The target is a DUF2605 domain-containing protein from Cyanobacteriota.

Target sequence: MSNTASPDPEMLRKLLEPLLEDFTYWFDRSQKLLSNERIDFLSEKDQKSLLERVENALKEVAVSVSLFRATGHQVGVDMTTMKPWHQLLMECQAVGMRYYRNQVI

Starting nanobody, numbered sequentially along its chain: QVQLQESGGGLVQAGGSLRLSCAASGSTDSVVGMGWYRQAPGKEREFVAAIYLDLFTRYRDSVKGRFTISRDNAKNTVYLQMNSLKPEDTAVYYCAALELRGGTANLYWGQGTQVTVSS

Every structure and binding outcome described here is computed rather than measured.

## Step 1

Binder Tyr52 in CDR2 touches target Leu19 and hydrogen-bonds to the Leu15 backbone. Binder Leu100 in CDR3 lies against target Leu16, Asp78 and Met82, sharing a backbone hydrogen bond with Met79. Does Tyr52Val/Leu100Gln reduce affinity?

Yes, predicted affinity falls sharply, and no reliable binding arrangement emerges. Lost hydrophobic packing is a plausible cause, but neither change can be singled out.

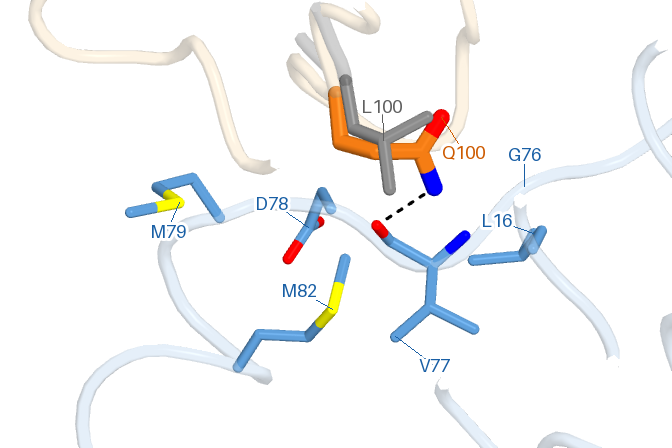
Leu100Gln near target Leu16, Asp78, Met79 and Met82, with the old side chain gray, the new one orange and target residues blue. Only one of the repeated predictions is pictured each time, with dashes for its possible hydrogen bonds; the discussion ignores those that don't recur across predictions.

## Step 2

Does Leu100Val alone, at that same contact with target Leu16, Asp78 and Met82, make a better or a worse binder?

A far worse one, by prediction, with no dependable placement on the target. Valine is hydrophobic too, so leucine's reach or shape probably matters.

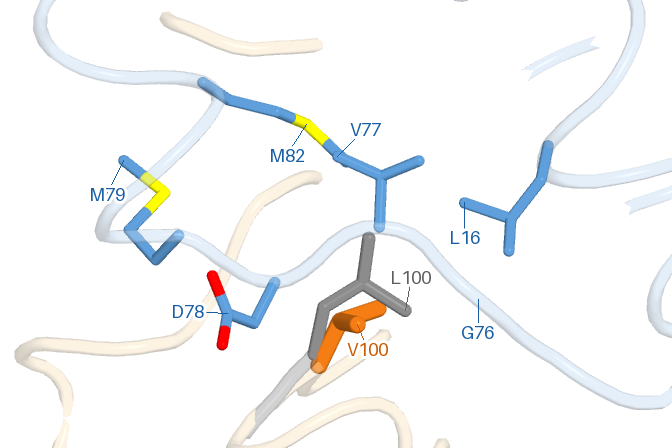
Leu100Val beside target Leu16, Asp78, Met79 and Met82.

## Step 3

Binder Phe56 in CDR2 sits among target Leu19, Asp22, Phe23, Trp26 and Leu89. Will Phe56Met let the binder engage more strongly?

No, predicted binding is much weaker, and the complex becomes uncertain. Flexible methionine probably cannot replace a flat ring in this partly aromatic patch.

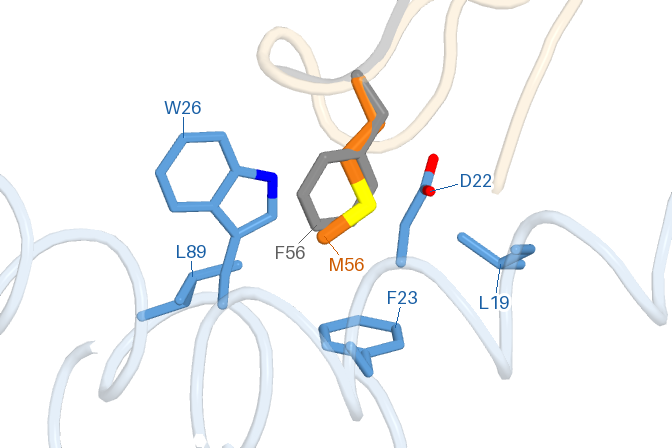
Phe56Met among target Leu19, Asp22, Phe23, Trp26 and Leu89.

## Step 4

Binder Leu100 still rests on target Leu16, Asp78 and Met82. Is Leu100Asn favourable or unfavourable?

Strongly unfavourable in the prediction, which yields no trustworthy interface. A short polar amide is presumably a poor partner for the target's leucine and methionine. The starting design remains the running best.

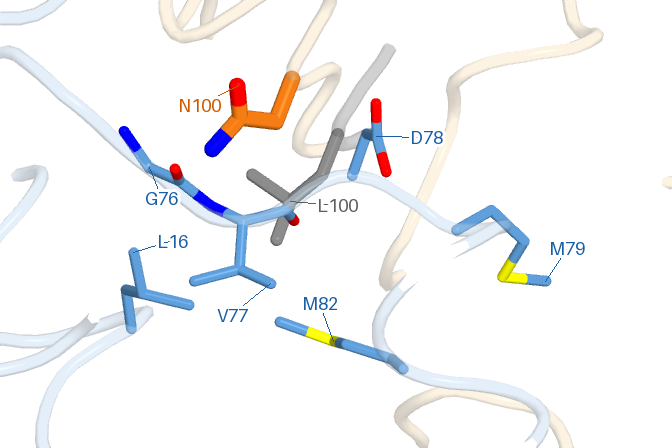
Leu100Asn beside target Leu16, Asp78, Met79 and Met82.

## Step 5

Binder Asn106 in CDR3 only grazes the target from Thr4 to Pro7. Would dropping Asn106Leu mean missing a better binder?

Yes, it is predicted to bind better and becomes the running best. Leu106 settles against target Thr4, and binder Trp109 gains a backbone hydrogen bond with target Asn3, although binder Leu107 leaves target Pro7. Leucine may help seat the target's N-terminal stretch along the binder.

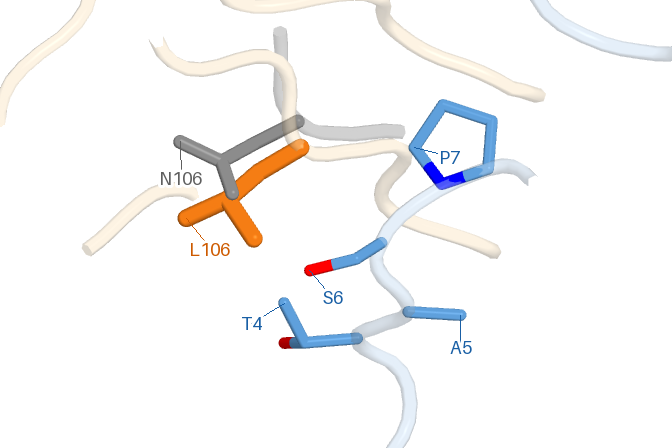
Asn106Leu alongside target Thr4, Ala5, Ser6 and Pro7.

## Step 6

Binder Leu107 in CDR3 touches target Leu15 and pairs backbones with target Ala5. What consequence does Leu107Val have?

Modelled binding becomes weaker. Valine pairs with target Ser6 instead and contacts Asp8 and Met11, suggesting that the shorter side chain gives up Leu15 and shifts the chains' alignment.

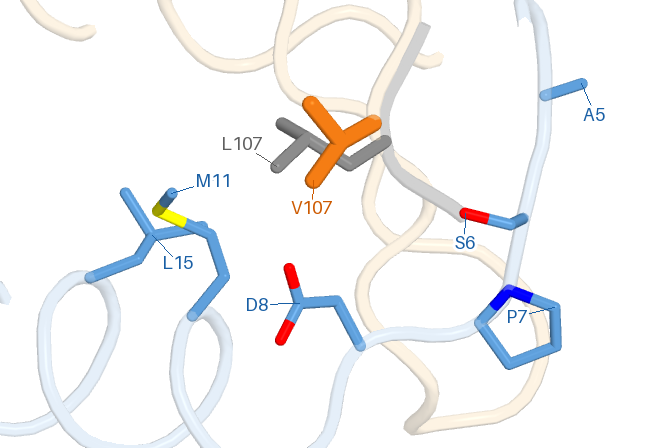
Leu107Val with target Ala5, Ser6, Asp8, Met11 and Leu15.

## Step 7

Binder Leu98 in CDR3 leans on target Leu15. Does Leu98Tyr reduce affinity?

Yes, computed affinity decreases. Tyrosine keeps that contact, and binder Val32 also reaches Leu15. However, binder Tyr52 loses its hydrogen bond, while binder Phe56 and Leu100 lose target Trp26 and Leu16, respectively. The bulky ring may push the surrounding interface out of position.

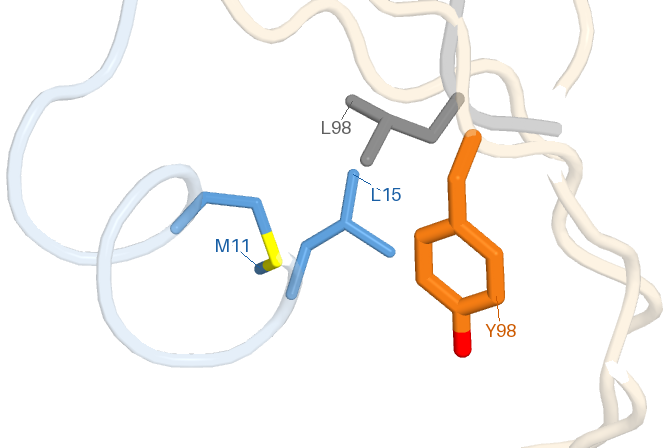
Leu98Tyr near target Met11 and Leu15.

## Step 8

In the binder's CDR3, Arg101 brushes target Asp78, and Ala105 meets target Pro7 and Leu12. Does Arg101Tyr/Ala105Ser make a better or a worse binder?

A worse one, according to the prediction. Both positions keep their contacts, and binder Leu107 regains target Pro7, so the contacts do not explain the decline.

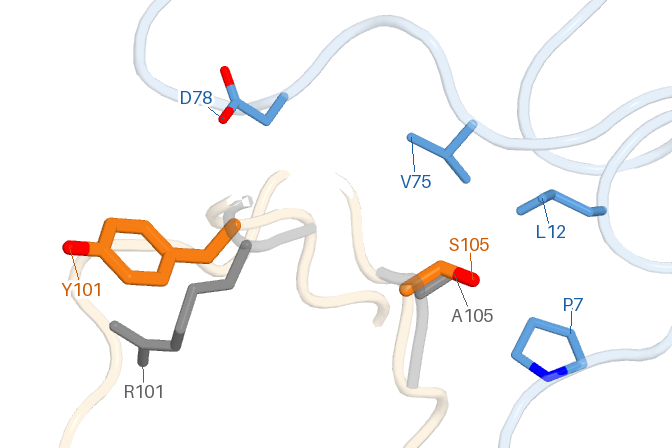
Arg101Tyr/Ala105Ser with target Pro7, Leu12, Val75 and Asp78.

## Step 9

Binder Leu55 in CDR2 lies against target His86 and Leu89, while binder Arg101 skims target Asp78. Will Leu55Gln/Arg101Asn let the binder engage more strongly?

No, it is expected to engage less strongly. Gln55 trades packing for hydrogen bonds to target His86 and Gln93, Asn101 stays peripheral, and binder Phe56 loses target Trp26. The new bonds may not repay the lost packing, though removing arginine's charge could also contribute.

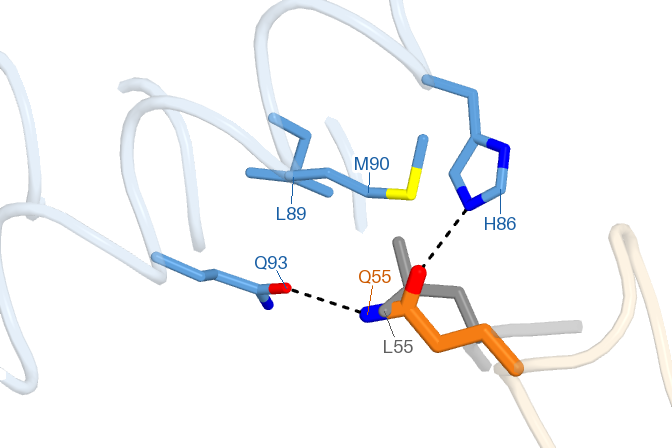
Leu55Gln beside target His86, Leu89, Met90 and Gln93.

## Step 10

Binder Arg58 in CDR2 forms a salt bridge with target Asp22, rests on Pro18 and hydrogen-bonds to that proline's backbone. Is Arg58Val favourable or unfavourable?

Highly unfavourable for predicted binding, leaving no credible complex. The likely reason is that valine's side chain supplies neither the charge nor the hydrogen bond.

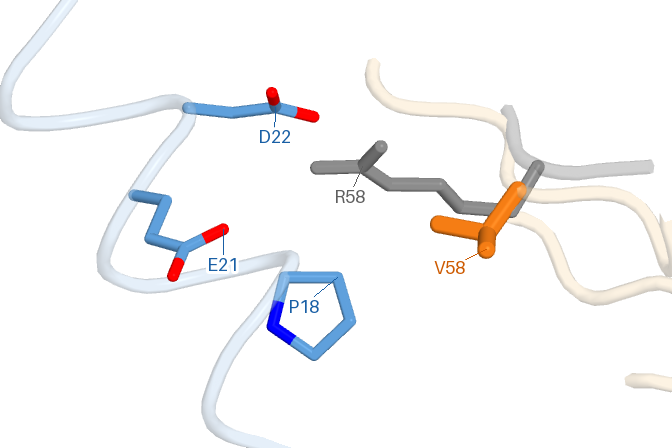
Arg58Val near target Pro18, Glu21 and Asp22.

## Step 11

Binder Asp29 in CDR1 has only marginal contact with target Met79. Would dropping Asp29Gly mean missing a better binder?

No, predicted binding declines steeply, and the binder's placement becomes unreliable. So slight a contact does not explain this; glycine may loosen the loop.

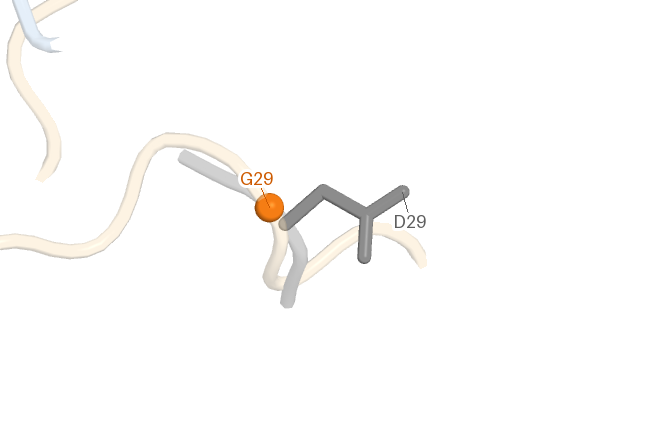
Asp29Gly, with no target residue close enough to be drawn.

## Step 12

What consequence does Leu98Ser have, given that this binder leucine sits against target Leu15?

Computed binding becomes far weaker, with no convincing bound structure. Since tyrosine also does worse here, the position seems to suit a medium-sized hydrophobic side chain.

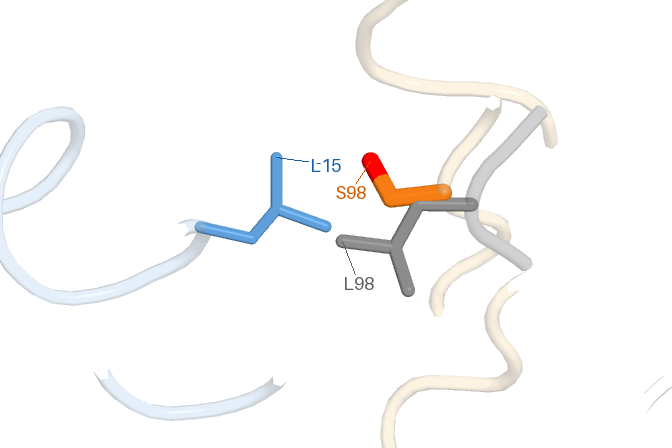
Leu98Ser next to target Leu15.

## Step 13

Binder Gly102 in CDR3 scarcely reaches target Asp78. Does Gly102Asn reduce affinity?

Yes, predicted affinity decreases. Asparagine makes the same faint contact, so the interface offers no clear explanation.

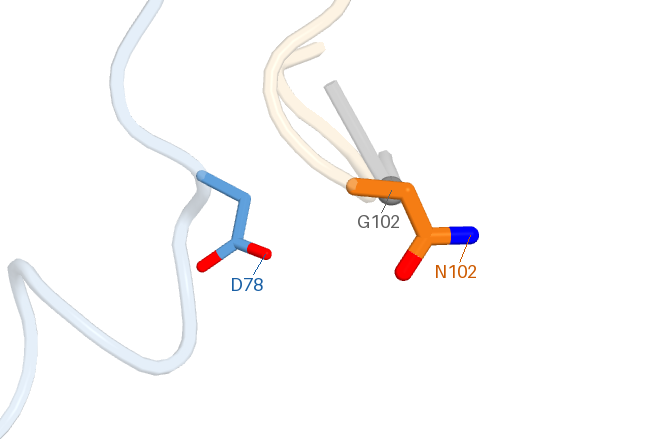
Gly102Asn near target Asp78.

## Step 14

Binder Leu106 rests against target Thr4. Does Leu106Thr make a better or a worse binder?

A worse binder, as modelled. Threonine only skims target Thr4, Ala5 and Pro7, much like the original asparagine. Firm contact here probably takes a larger nonpolar side chain.

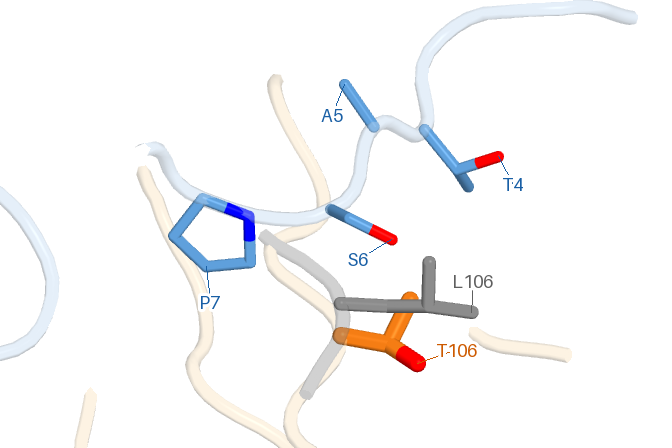
Leu106Thr alongside target Thr4, Ala5, Ser6 and Pro7.

## Step 15

Binder Leu53 in CDR2 nestles among target Phe23, Met79, Met82 and His86, and its backbone hydrogen-bonds to that histidine. Will Leu53Phe let the binder engage more strongly?

Yes, predicted binding is stronger, and the change joins the running best. Phenylalanine keeps the same neighbours, while the hydrogen bond to target His86 now comes from binder Asp54. The larger ring probably fills this mostly hydrophobic space better.

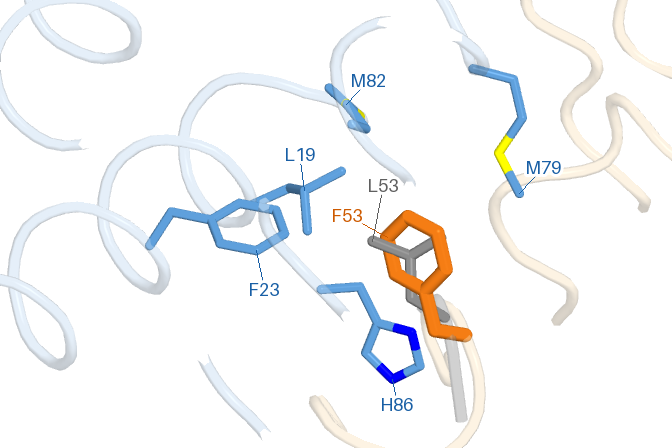
Leu53Phe among target Leu19, Phe23, Met79, Met82 and His86.

## Step 16

Binder Leu100 now contacts target Leu16, Val75, Asp78 and Met82 and pairs backbones with Met79. Is Leu100Ile favourable or unfavourable?

Unfavourable, by prediction. Isoleucine retains only Asp78, and binder Leu98 loses target Leu16. Because isoleucine matches leucine in size, the likely problem is branching next to the backbone, a feature valine shares.

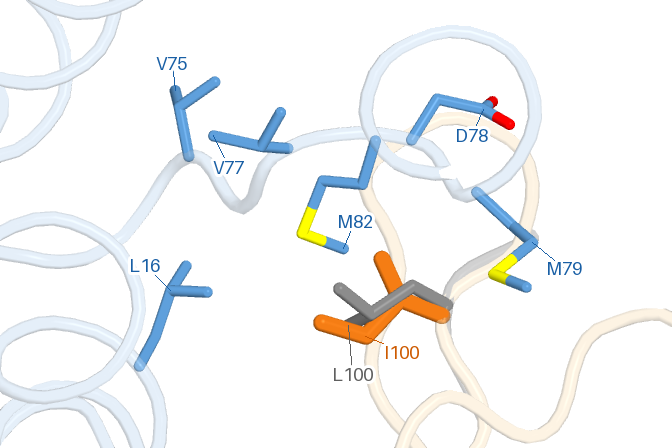
Leu100Ile beside target Leu16, Val75, Asp78, Met79 and Met82.

## Step 17

Binder Phe53 meets target Phe23, Met79, Met82 and His86; binder Phe56 meets target Leu19, Asp22, Phe23, Trp26 and Leu89. Would dropping Phe53Ile/Phe56Tyr mean missing a better binder?

No, modelled binding declines greatly, and no reliable arrangement remains. Losing one ring, burying a hydroxyl on the other, or both could be responsible.

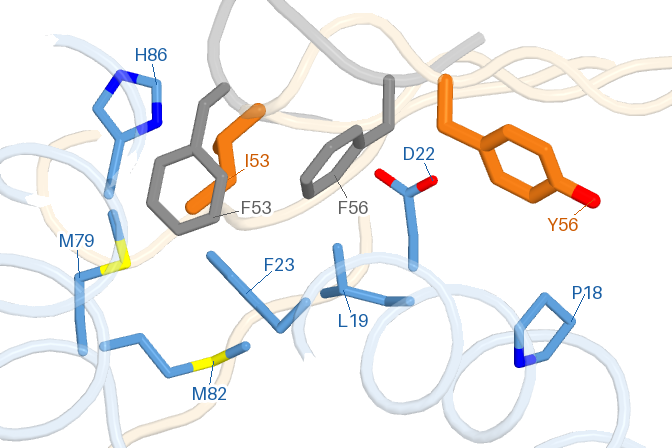
Phe53Ile/Phe56Tyr with target Leu19, Asp22, Phe23, Met79, Met82 and His86.

## Step 18

Binder Gly102 still only grazes target Asp78. What consequence does Gly102His have?

Predicted binding is about unchanged, and the running best keeps glycine. Histidine hardly touches Asp78 either. That it is tolerated suggests asparagine's setback is not simply a matter of size.

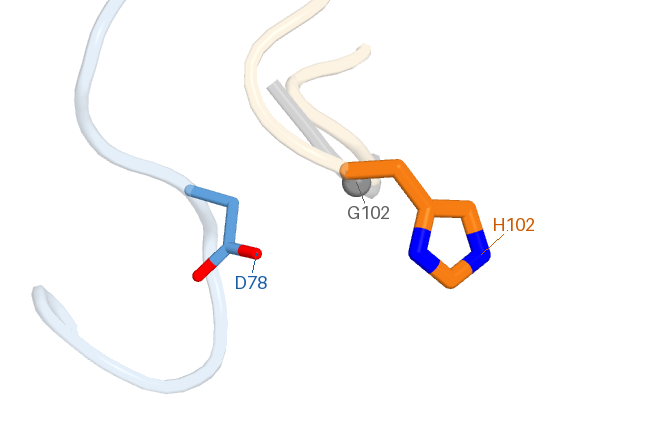
Gly102His near target Asp78.

## Step 19

In the binder's CDR1, Ser30 brushes target Met79, and Gly33 has no consistent target contact. Does Ser30Asn/Gly33Arg reduce affinity?

No, predicted affinity increases, and both changes are kept. Asn30 rests on target Met79 and Arg33 on target Leu15. Binder Tyr52 and Phe53 add packing against target Leu15 and Leu19, respectively, although binder Leu100 loses its backbone bond to Met79. Broader packing probably explains the gain, but neither change can be credited alone.

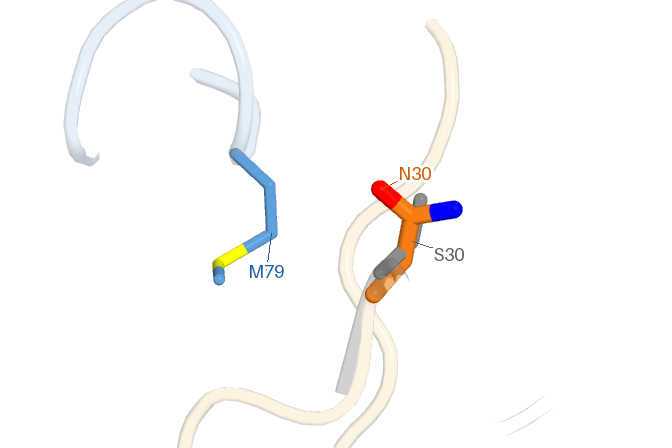
Ser30Asn next to target Met79.

## What the predictions favour

The best design overall carries Ser30Asn/Gly33Arg/Leu53Phe/Asn106Leu. It is predicted to bind far better than the start, with a confidently modelled interface.

Final sequence: QVQLQESGGGLVQAGGSLRLSCAASGSTDNVVRMGWYRQAPGKEREFVAAIYFDLFTRYRDSVKGRFTISRDNAKNTVYLQMNSLKPEDTAVYYCAALELRGGTALLYWGQGTQVTVSS

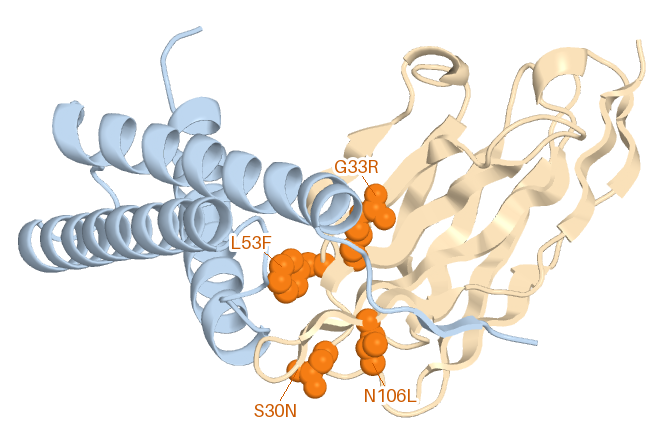
The final complex, with the target pale blue, the binder pale orange and side chains that differ from the start as orange spheres.

The predictions favour close hydrophobic packing on the target's helices. In the binder's CDR2, that means phenylalanines at 53 and 56 around target Phe23, flanked by Tyr52 and Leu55, with Arg58 providing a salt bridge to target Asp22.

In CDR3, they favour leucines: at 98 and 107 against target Leu15, at 100 against target Leu16 and Met82, and at 106 against target Thr4, in the N-terminal stretch that pairs with the binder's backbone. In CDR1, Asn30 and Arg33 together extend the contact with target Met79 and Leu15.

They disfavour making these leucines polar or branching them next to the backbone, enlarging binder position 98 to tyrosine, and removing the ring at 56 or the arginine at 58. Binder Asp29 is also best retained, despite how little it touches the target.